Editing a minibinder against 5-hydroxyisourate hydrolase

The target was 5-hydroxyisourate hydrolase from Actinomycetes.

Target sequence: MSITAQALDGVYGRSAAGVRARLERADAGCWDSVAAAETDGDGRISEWRRQKFERGLYRIIFDSDYYFVGLGLSAAYPEITVVFRMQDEADSYQIKVLLSPYSYSTYFGSGS

Starting binder: GFEEIYELLEKGIELLEEVASENGIDPKKFEEWKERALELIEEAGVDPNEDELLWAVTVALQFLITKIILEIKKQ

Structure prediction before any mutation:
């Protein structure tokens, strides 16, 4: 299974490039680091230096504060965490986030 | 369906345009934001299914709301 991510900027209405993200998997009551990456010029993370992920409980942590500070904006969230399940029903999954200073919106789904 | 989602977008933009006008926002600014919102839908989903498109439409409308709020705060 694969996981791709996308970040969009809700202030300027564009792809959010340079957003740092960490991917972690729940194991034995702890969160284990699995991968880390940064969104590219299209606001996407397509490779995590790992092409396959096991099923399980995951979270992705977006460093939203670092992103907005780089734009000269103040933001309410030090980071944004989205917890999701990887199941065996699809080969690929997508996590998308809209970043705004005082709100966010997220989407999780499989490819069509 | 897809048609209903695009109708939602159209009606949402019309409502937000009225709200922007009522709050003294320059129509030229709103038109620029609207163009950006439409481009944002394309960036949010390439060949989307209905759920992806609905989310992309909500992204566009949330962007417009954000711009309106920020502009009012400057006033």
């Amino acid at each position: 299974m694969s996981i791709t991510a996308q970040a969009l900027d809700g202030v300027y209405g564009r792809s959010a490039a340079g957003v740092r993200a960490r991917l972690e998997r729940a194991d034995a009551g702890c969160w284990d680091s699995v991968a880390a990456a940064e969104t590219d010029g299209d606001g996407r993370i397509s490779e995590w230096r790992r092409q396959k992920f096991e099923r399980g409980l995951y979270r992705i942590i977006f460093d939203s504060d670092y992103y907005f500070v780089g734009l000269g904006l103040s933001a309410a969230y030090p980071e944004i965490t989205v917890v999701f399940r990887m199941q065996d029903e699809a080969d690929s999954y997508q996590i998308k986030v809209l970043l705004s200073p005082y709100s966010y919106s997220t989407y999780f789904g499989s490819g069509s | 369906g897809f048609e209903e989602i695009y109708e939602l977008l159209e009606k949402g933009i019309e409502l937000l345009e009225e709200v922007a006008s009522e709050n003294g926002i320059d129509p030229k600014k709103f038109e620029e934001w609207k163009e950006r919102a439409l481009e944002l839908i394309e960036e949010a989903g390439v060949d989307p299914n209905e759920d992806e498109l609905l989310w992309a439409v909500t992204v566009a409308l949330q962007f417009l709301i954000t711009k309106i709020i920020l502009e009012i705060k400057k006033q």

Every structure below, and every gain, loss or tie, was a computational estimate rather than a measurement.

1. Grafting Val59Tyr/Thr66Tyr onto the parent (the best design so far, here the starting binder) sharply loosened its predicted grip. In the binder's third helix, Val59 had rested against the target's Leu8 and Leu98, while Thr66 only grazed target Gly10, Val11 and Ser100. The new design had no reliable bound structure. Two large rings may have crowded the interface, but neither could be blamed individually.

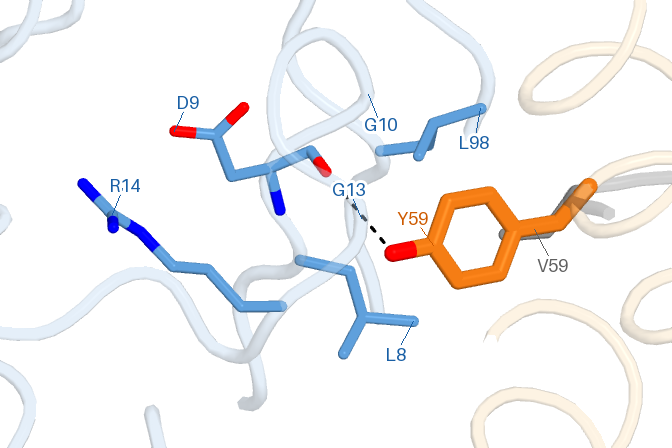
Val59Tyr near target Leu8, Gly13 and Leu98, with the old side chain gray, the new one orange and target residues blue. Here and below, any dashes link polar atoms that lie close in one sampled model; the description keeps to bonds found in a majority of the models.

2. Ala56Gly in the binder gave what was likely a better binder than the parent. Neither residue at this third-helix position made steady contact with the target. Next door, binder Trp55 gained contact with target Leu98 and Ser105 and left Leu8, while binder Glu52 lost its salt bridge to target Lys96. Removing a methyl group may have let the tryptophan settle differently. Gly56 was carried forward.

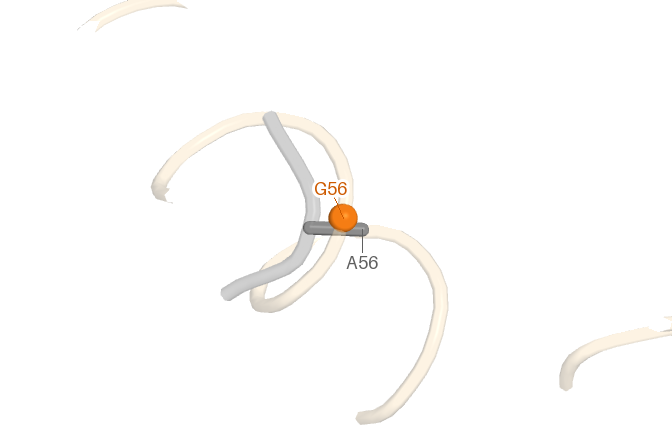
Ala56Gly, with no target residue near enough to be drawn.

3. For the binder carrying Val59Thr, predicted association was disfavored relative to the parent. Threonine kept the contact with target Leu98 but lost Leu8. It has roughly valine's shape, with a hydroxyl replacing one methyl, so the likely problem was a polar group beside two leucines. Binder Leu40 reached target Leu8 and the Glu52 salt bridge returned, but these did not compensate.

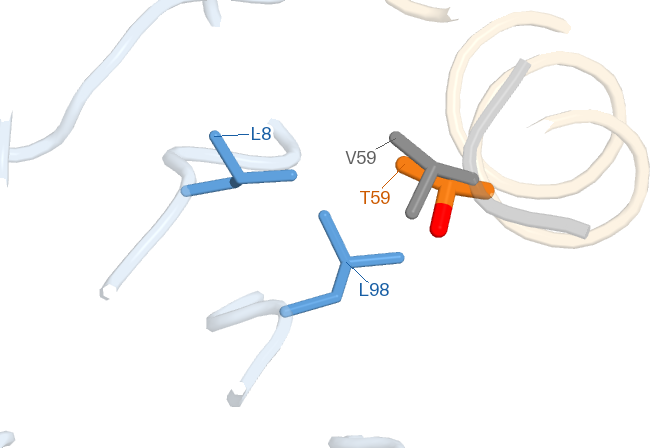
Val59Thr beside target Leu8 and Leu98.

4. Adding Glu43Gln/Trp55Val to the parent greatly weakened its modelled hold on the target. Binder Trp55 had spread across the target's Lys96, Val97, Leu98, Ser105, Thr106 and Tyr107, and Glu43, in the second helix, had made a backbone hydrogen bond to target Gln6. No dependable pose emerged after the edits. Valine cannot cover the area of an indole ring, which made it a natural suspect, although it was never tested alone.

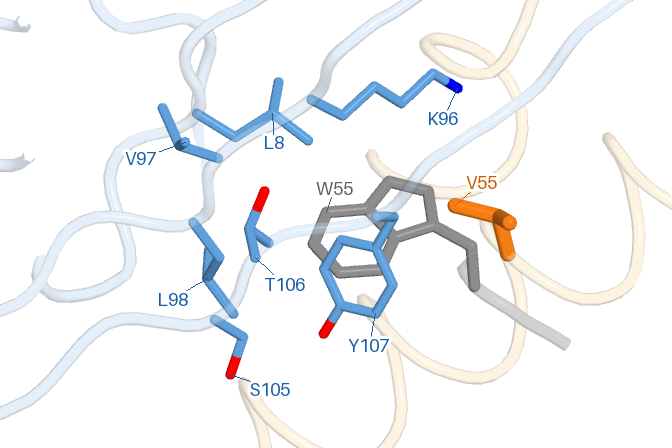
Trp55Val with target Lys96, Val97, Leu98 and Ser105 through Tyr107.

5. With Ala44Gly, the design was likely a poorer binder than the parent. Ala44, in the binder's second helix, had hydrogen-bonded through its backbone to target Lys96. Glycine only brushed Lys96 and the target's Gln6 and Arg44, though binder Glu43 gained a hydrogen bond to target Ser15. Glycine has the same backbone groups, so the methyl probably helped by holding them in position.

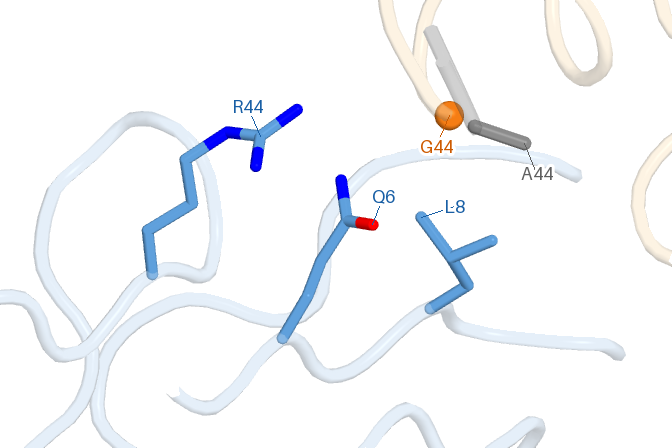
Ala44Gly near the target's Gln6, Leu8 and Arg44.

6. For the binder carrying Ala44His/Lys67Ala, association was predicted to be strongly disfavored. The parent had used Ala44 to bond to target Lys96, and Lys67, in the third helix, to bond to the backbone of target Val11. The edited binder could not be placed with any certainty. Histidine may have been too bulky, and alanine has no side-chain donor, so either edit could have done the damage.

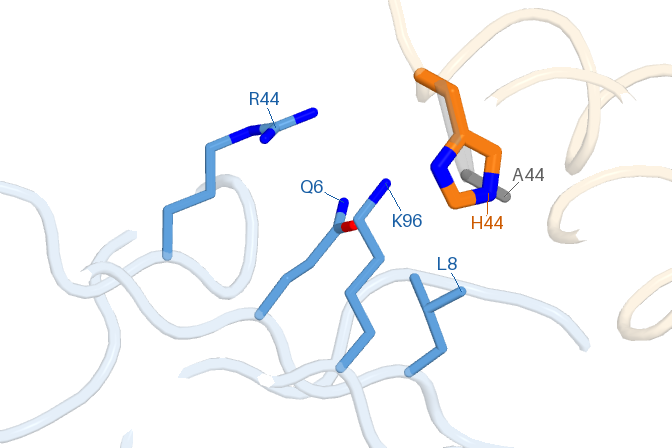
Ala44His among the target's Gln6, Leu8, Arg44 and Lys96.

7. Grafting Glu43Gly onto the parent loosened its predicted grip by a wide margin. The backbone hydrogen bond at this position moved from the target's Gln6 to its Arg44. Binder Arg36 stopped leaning on target Gly13, and Trp55 traded target Leu98 and Ser105 for Leu8. Changes this widespread suggested that a flexible glycine in the second helix had altered how the whole binder sat.

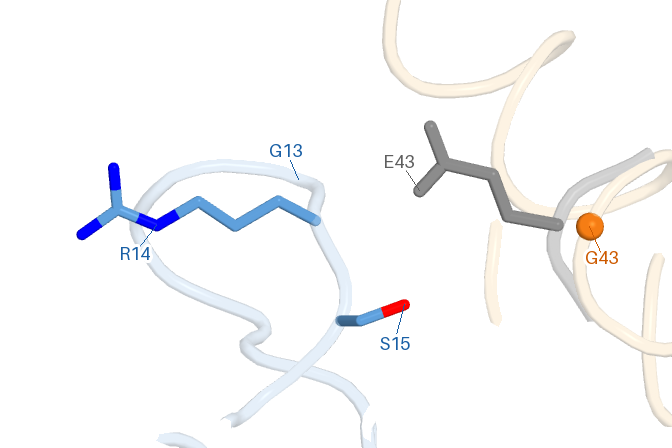
Glu43Gly beside target Gly13, Arg14 and Ser15.

8. Glu43His in the binder likely made it a poorer binder than the parent. Histidine kept the backbone hydrogen bond to target Gln6 and added one to target Arg44, but binder Arg36 lost its hydrogen bond to the backbone of target Gly13. The ring may have nudged the second helix, gaining a bond in one place at the expense of another.

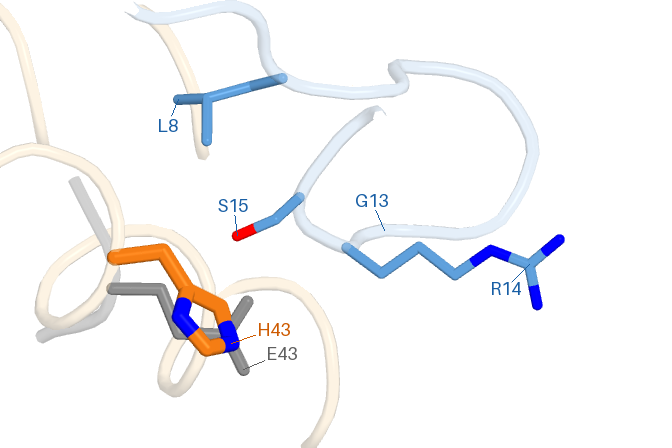
Glu43His near target Leu8, Gly13, Arg14 and Ser15.

9. For the binder carrying Asp51Arg/Glu52Ile, predicted association was on par with the parent, which was retained. In the third helix, Asp51 had lain against target Tyr107, whereas arginine hydrogen-bonded to the backbone of target Ser110. Both residues at binder position 52 merely skimmed target Gln94 and Tyr107. Losing two negative charges with no net effect suggested that this edge of the interface was tolerant.

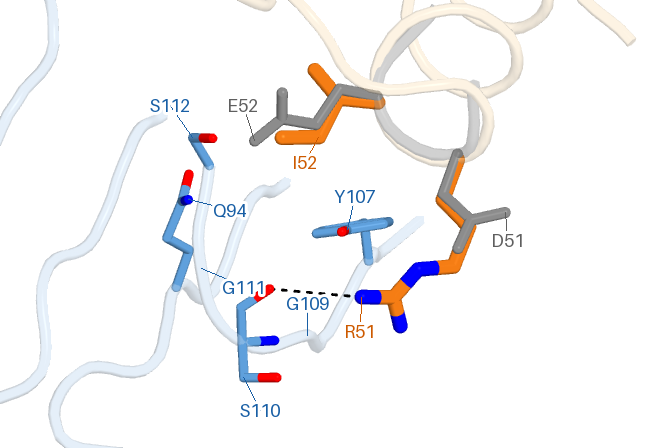
Asp51Arg/Glu52Ile near target Gln94, Tyr107 and Ser110.

10. Putting Glu43Gln/Lys67Glu onto the parent severely weakened its computed grip. Gln43 kept the backbone bond to target Gln6 and added hydrogen bonds to target Arg44 and Ser15. Glu67, however, lost the bond to the backbone of target Val11, and binder Arg36 shifted from target Gly13 to Tyr12. A carboxylate cannot donate a hydrogen bond to a backbone carbonyl, which plausibly explained part of the loss, though the edits were not separated.

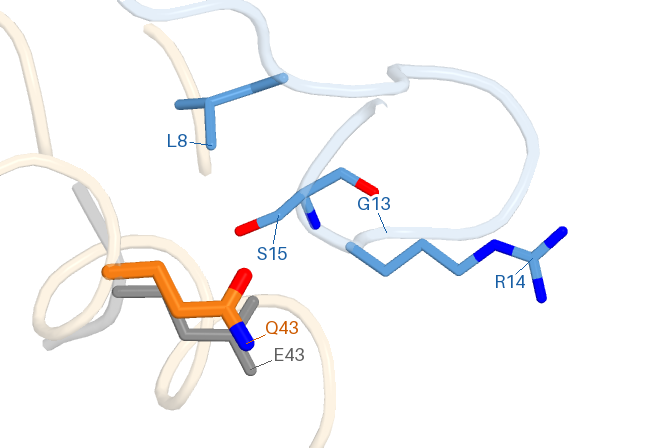
Glu43Gln beside target Leu8, Gly13, Arg14 and Ser15.

11. Glu43Tyr likely left the design a weaker binder than the parent. Tyrosine leaned against target Arg14, and its backbone bonded to the target's Gln6 and Arg44. As with histidine, binder Arg36 lost its hydrogen bond to target Gly13. Here too, a ring at position 43 seemed to gain local contacts while disturbing one further along the helix.

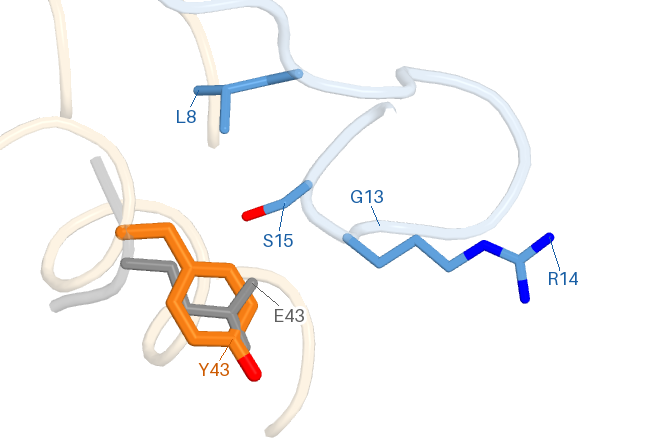
Glu43Tyr beside target Leu8, Gly13, Arg14 and Ser15.

12. For the binder carrying Phe63Ile, modelled association was heavily disfavored. Phe63, in the third helix, had covered the target's Val11, Tyr12 and Gly13. Isoleucine kept Gly13 and touched Leu98 but gave up Val11 and Tyr12. Binder Arg36 also lost target Gly13, and Glu43 lost target Gln6, despite new hydrogen bonds at Trp55. Hydrophobicity alone was apparently not enough, and this loop probably needed a broad, flat ring.

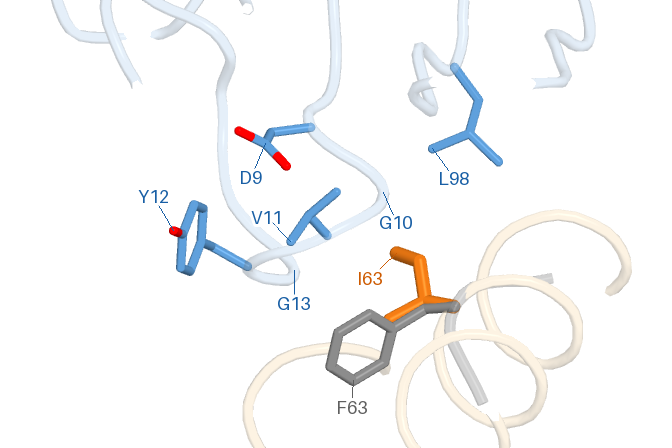
Phe63Ile with target Val11, Tyr12, Gly13 and Leu98.

13. Grafting Glu43Arg/Leu70Val onto the parent loosened its predicted grip. Arg43 made backbone bonds to the target's Gln6 and Arg44, while the shorter Val70 lost the third helix's faint contact with target Val11. Binder Arg36 let go of target Gly13, and Trp55 exchanged target Leu98 for Leu8. A positive charge near target Arg14 may have been unwelcome, but its effect could not be separated from that of Val70.

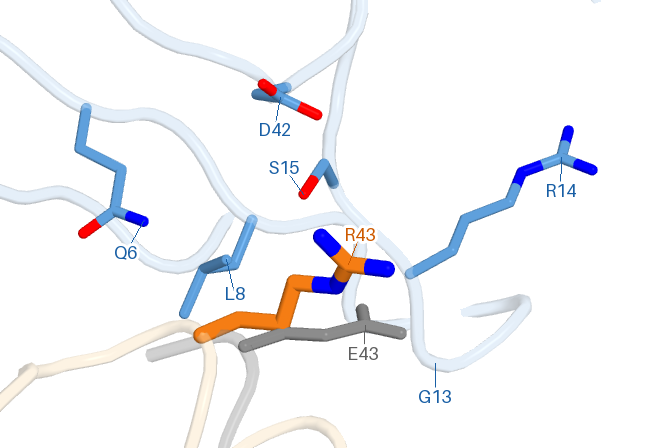
Glu43Arg near target Gln6, Arg14, Ser15 and Asp42.

14. Leu40Phe/Asp51Gly in the binder produced a likely improvement on the parent. Leu40, in the second helix, had touched target Gly13 and Arg14. Phenylalanine kept both and extended to target Leu8 and Leu98, while Gly51 retained only a glancing contact with target Tyr107. Fuller coverage of the hydrophobic patch was the more obvious explanation, although neither edit was tested alone. Both were carried forward.

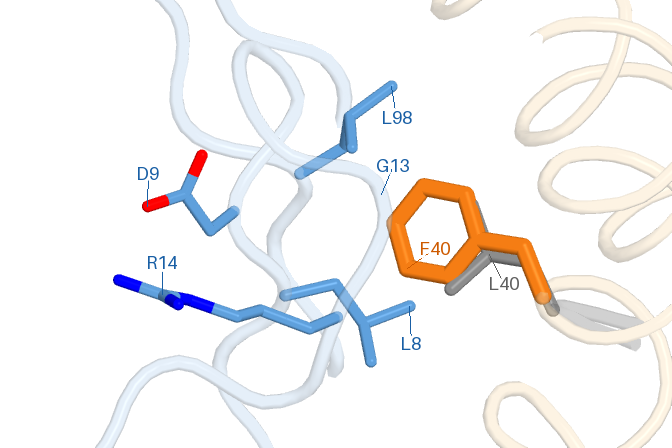
Leu40Phe with target Leu8, Gly13, Arg14 and Leu98.

15. For the binder carrying Phe63Tyr, predicted association matched that of the parent. Tyrosine covered target Val11, Tyr12 and Gly13 just as phenylalanine had, and its hydroxyl found no new partner. Binder Phe40 gained target Asp9 and the Glu52 salt bridge re-formed, with no net benefit. Set beside the isoleucine result, this suggested that the ring was what mattered. Phe63 stayed.

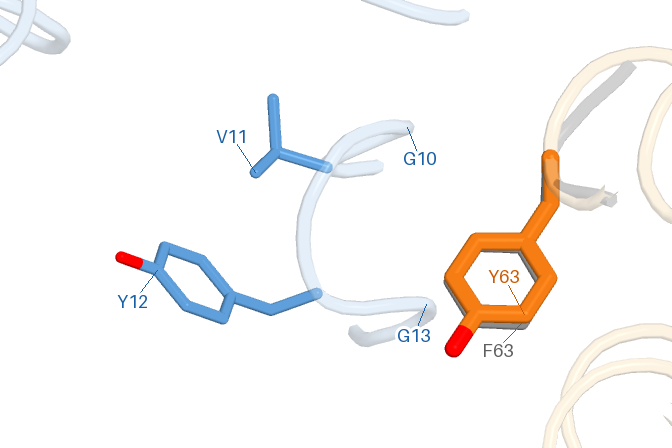
Phe63Tyr against target Gly10, Val11, Tyr12 and Gly13.

16. Introducing Phe40Ile/Glu43Phe into the parent greatly loosened its expected grip. Ile40 kept only target Gly13, giving up Leu8, Arg14 and Leu98. Phe43 touched target Leu8 and Ser15 and made a backbone bond to Lys96, but the glutamate's hydrogen bonds to Gln6 and Ser15 were gone. Binder Arg36 and Trp55 lost contacts too. Moving the ring one helical turn apparently could not replace what it had done at position 40.

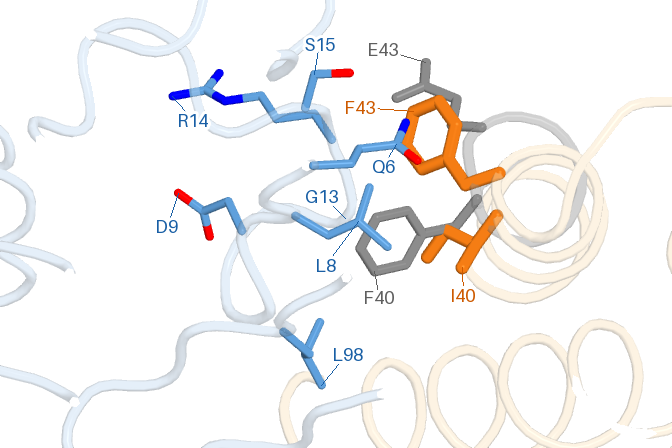
Phe40Ile/Glu43Phe with target Gln6, Leu8, Gly13, Arg14, Ser15 and Leu98.

17. With Glu43Ile/Lys67Asn, the design was likely a better binder than the parent. Ile43 kept the backbone bond to target Gln6 but lost the hydrogen bond to Ser15. Asn67 preserved the bond to the backbone of target Val11, and binder Phe40 gained target Asp9. The contacts did not fully explain the gain, though a short amide may cost less to immobilize than a long lysine. Both edits were carried forward, with the credit unresolved.

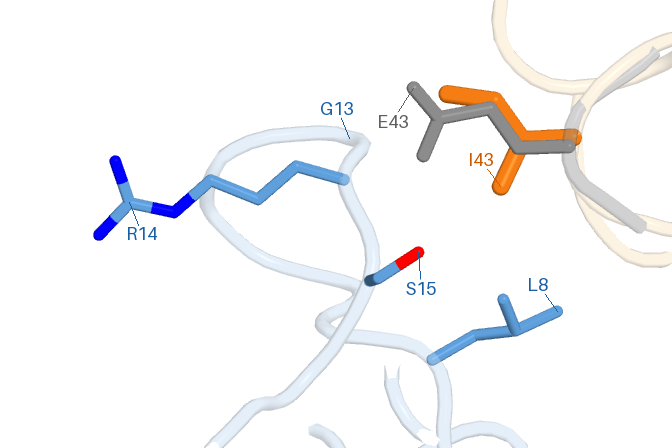
Glu43Ile beside target Leu8, Gly13, Arg14 and Ser15.

18. For the binder carrying Ala44Glu, predicted association was far less favorable than for the parent. Glutamate replaced the backbone hydrogen bond to target Lys96 with a salt bridge, but binder Phe40 lost target Asp9, Arg14 and Leu98. Making room for the longer side chain probably displaced the second helix, costing more in packing than the charge pair returned.

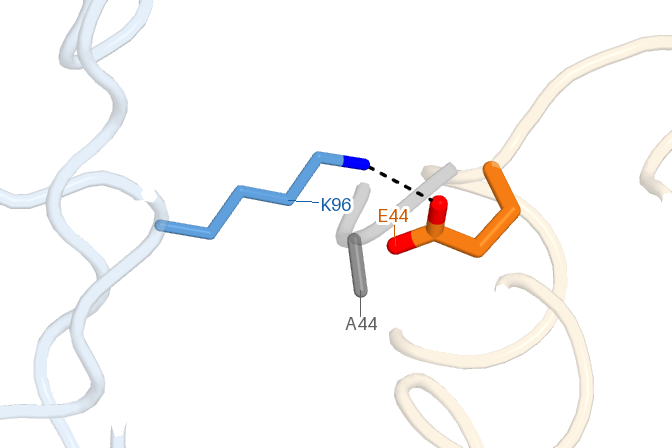
Ala44Glu and target Lys96, with the old binder laid onto the new pose.

19. Grafting Val46Asp/Phe63Tyr onto the parent left its predicted grip essentially unchanged. Val46, in a binder loop, had made no steady target contact, whereas aspartate formed a salt bridge with the target's Arg44. Tyr63 again kept the phenylalanine's contacts. Binder Glu52 swapped target Tyr107 for its Lys96 salt bridge, and Trp55 swapped target Val97 for Leu8. The charge pairs may have done little more than replace interactions with water. Neither edit was kept.

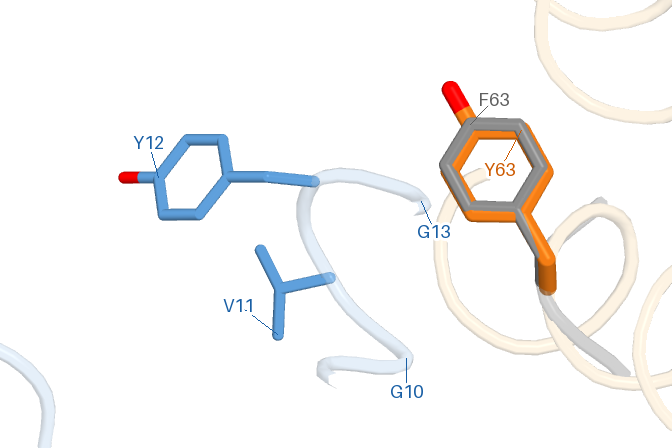
Phe63Tyr with target Gly10, Val11, Tyr12 and Gly13.

The best design overall was design 17, which carried Leu40Phe/Glu43Ile/Asp51Gly/Ala56Gly/Lys67Asn. It was predicted to bind far better than the starting binder, and its interface was modelled with confidence.

Final binder: GFEEIYELLEKGIELLEEVASENGIDPKKFEEWKERALEFIEIAGVDPNEGELLWGVTVALQFLITNIILEIKKQ

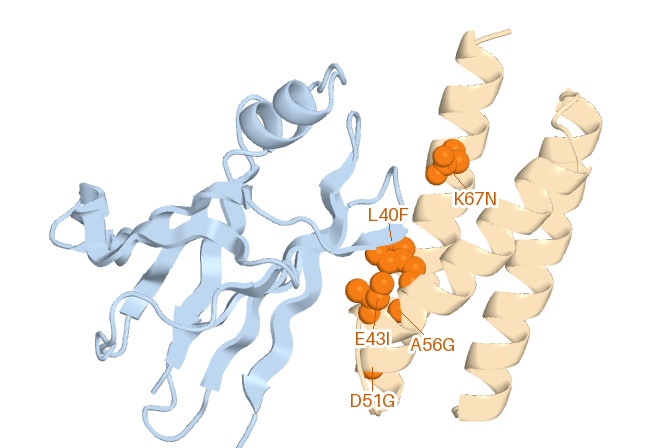
The whole final complex, with the target pale blue, the binder pale orange and the side chains that differ from the start as orange spheres.

The predictions favored a binder that covered the target's Leu8 and Leu98, the neighboring strand surface and the Val11 to Gly13 turn with well-fitted nonpolar groups. In the binder, that meant phenylalanine at 40, tryptophan at 55 across the strands, a compact hydrophobe such as valine at 59, and phenylalanine or tyrosine at 63. Glycine was preferred to alanine at 56, probably through its effect on Trp55. Binder Gln62 added contact with target Leu98, and Thr66 and Leu70 with target Val11.

The favored polar contacts mostly involved backbone atoms. Binder Arg36 bonded to target Gly13, and a donor at 67, either lysine or asparagine, bonded to target Val11. The backbones of binder residues 43 and 44 bonded to target Gln6 and Lys96, respectively. Alanine did best at 44. At 43, glutamate served, and isoleucine appeared in the best design, though it was only tested alongside Asn67. Binder positions 51 and 52 looked permissive.

The predictions argued against glycine or rings at binder position 43, anything smaller or bulkier than alanine at 44, a polar group at 59 and loss of the ring at 63. Designs that shrank Trp55, put tyrosines at 59 and 66, or removed the donor at 67 also fared poorly, although all came from paired edits. Extra salt bridges to the target's Lys96 or Arg44 brought no predicted improvement, so the results favored protecting the packing and backbone hydrogen bonds over adding charge pairs.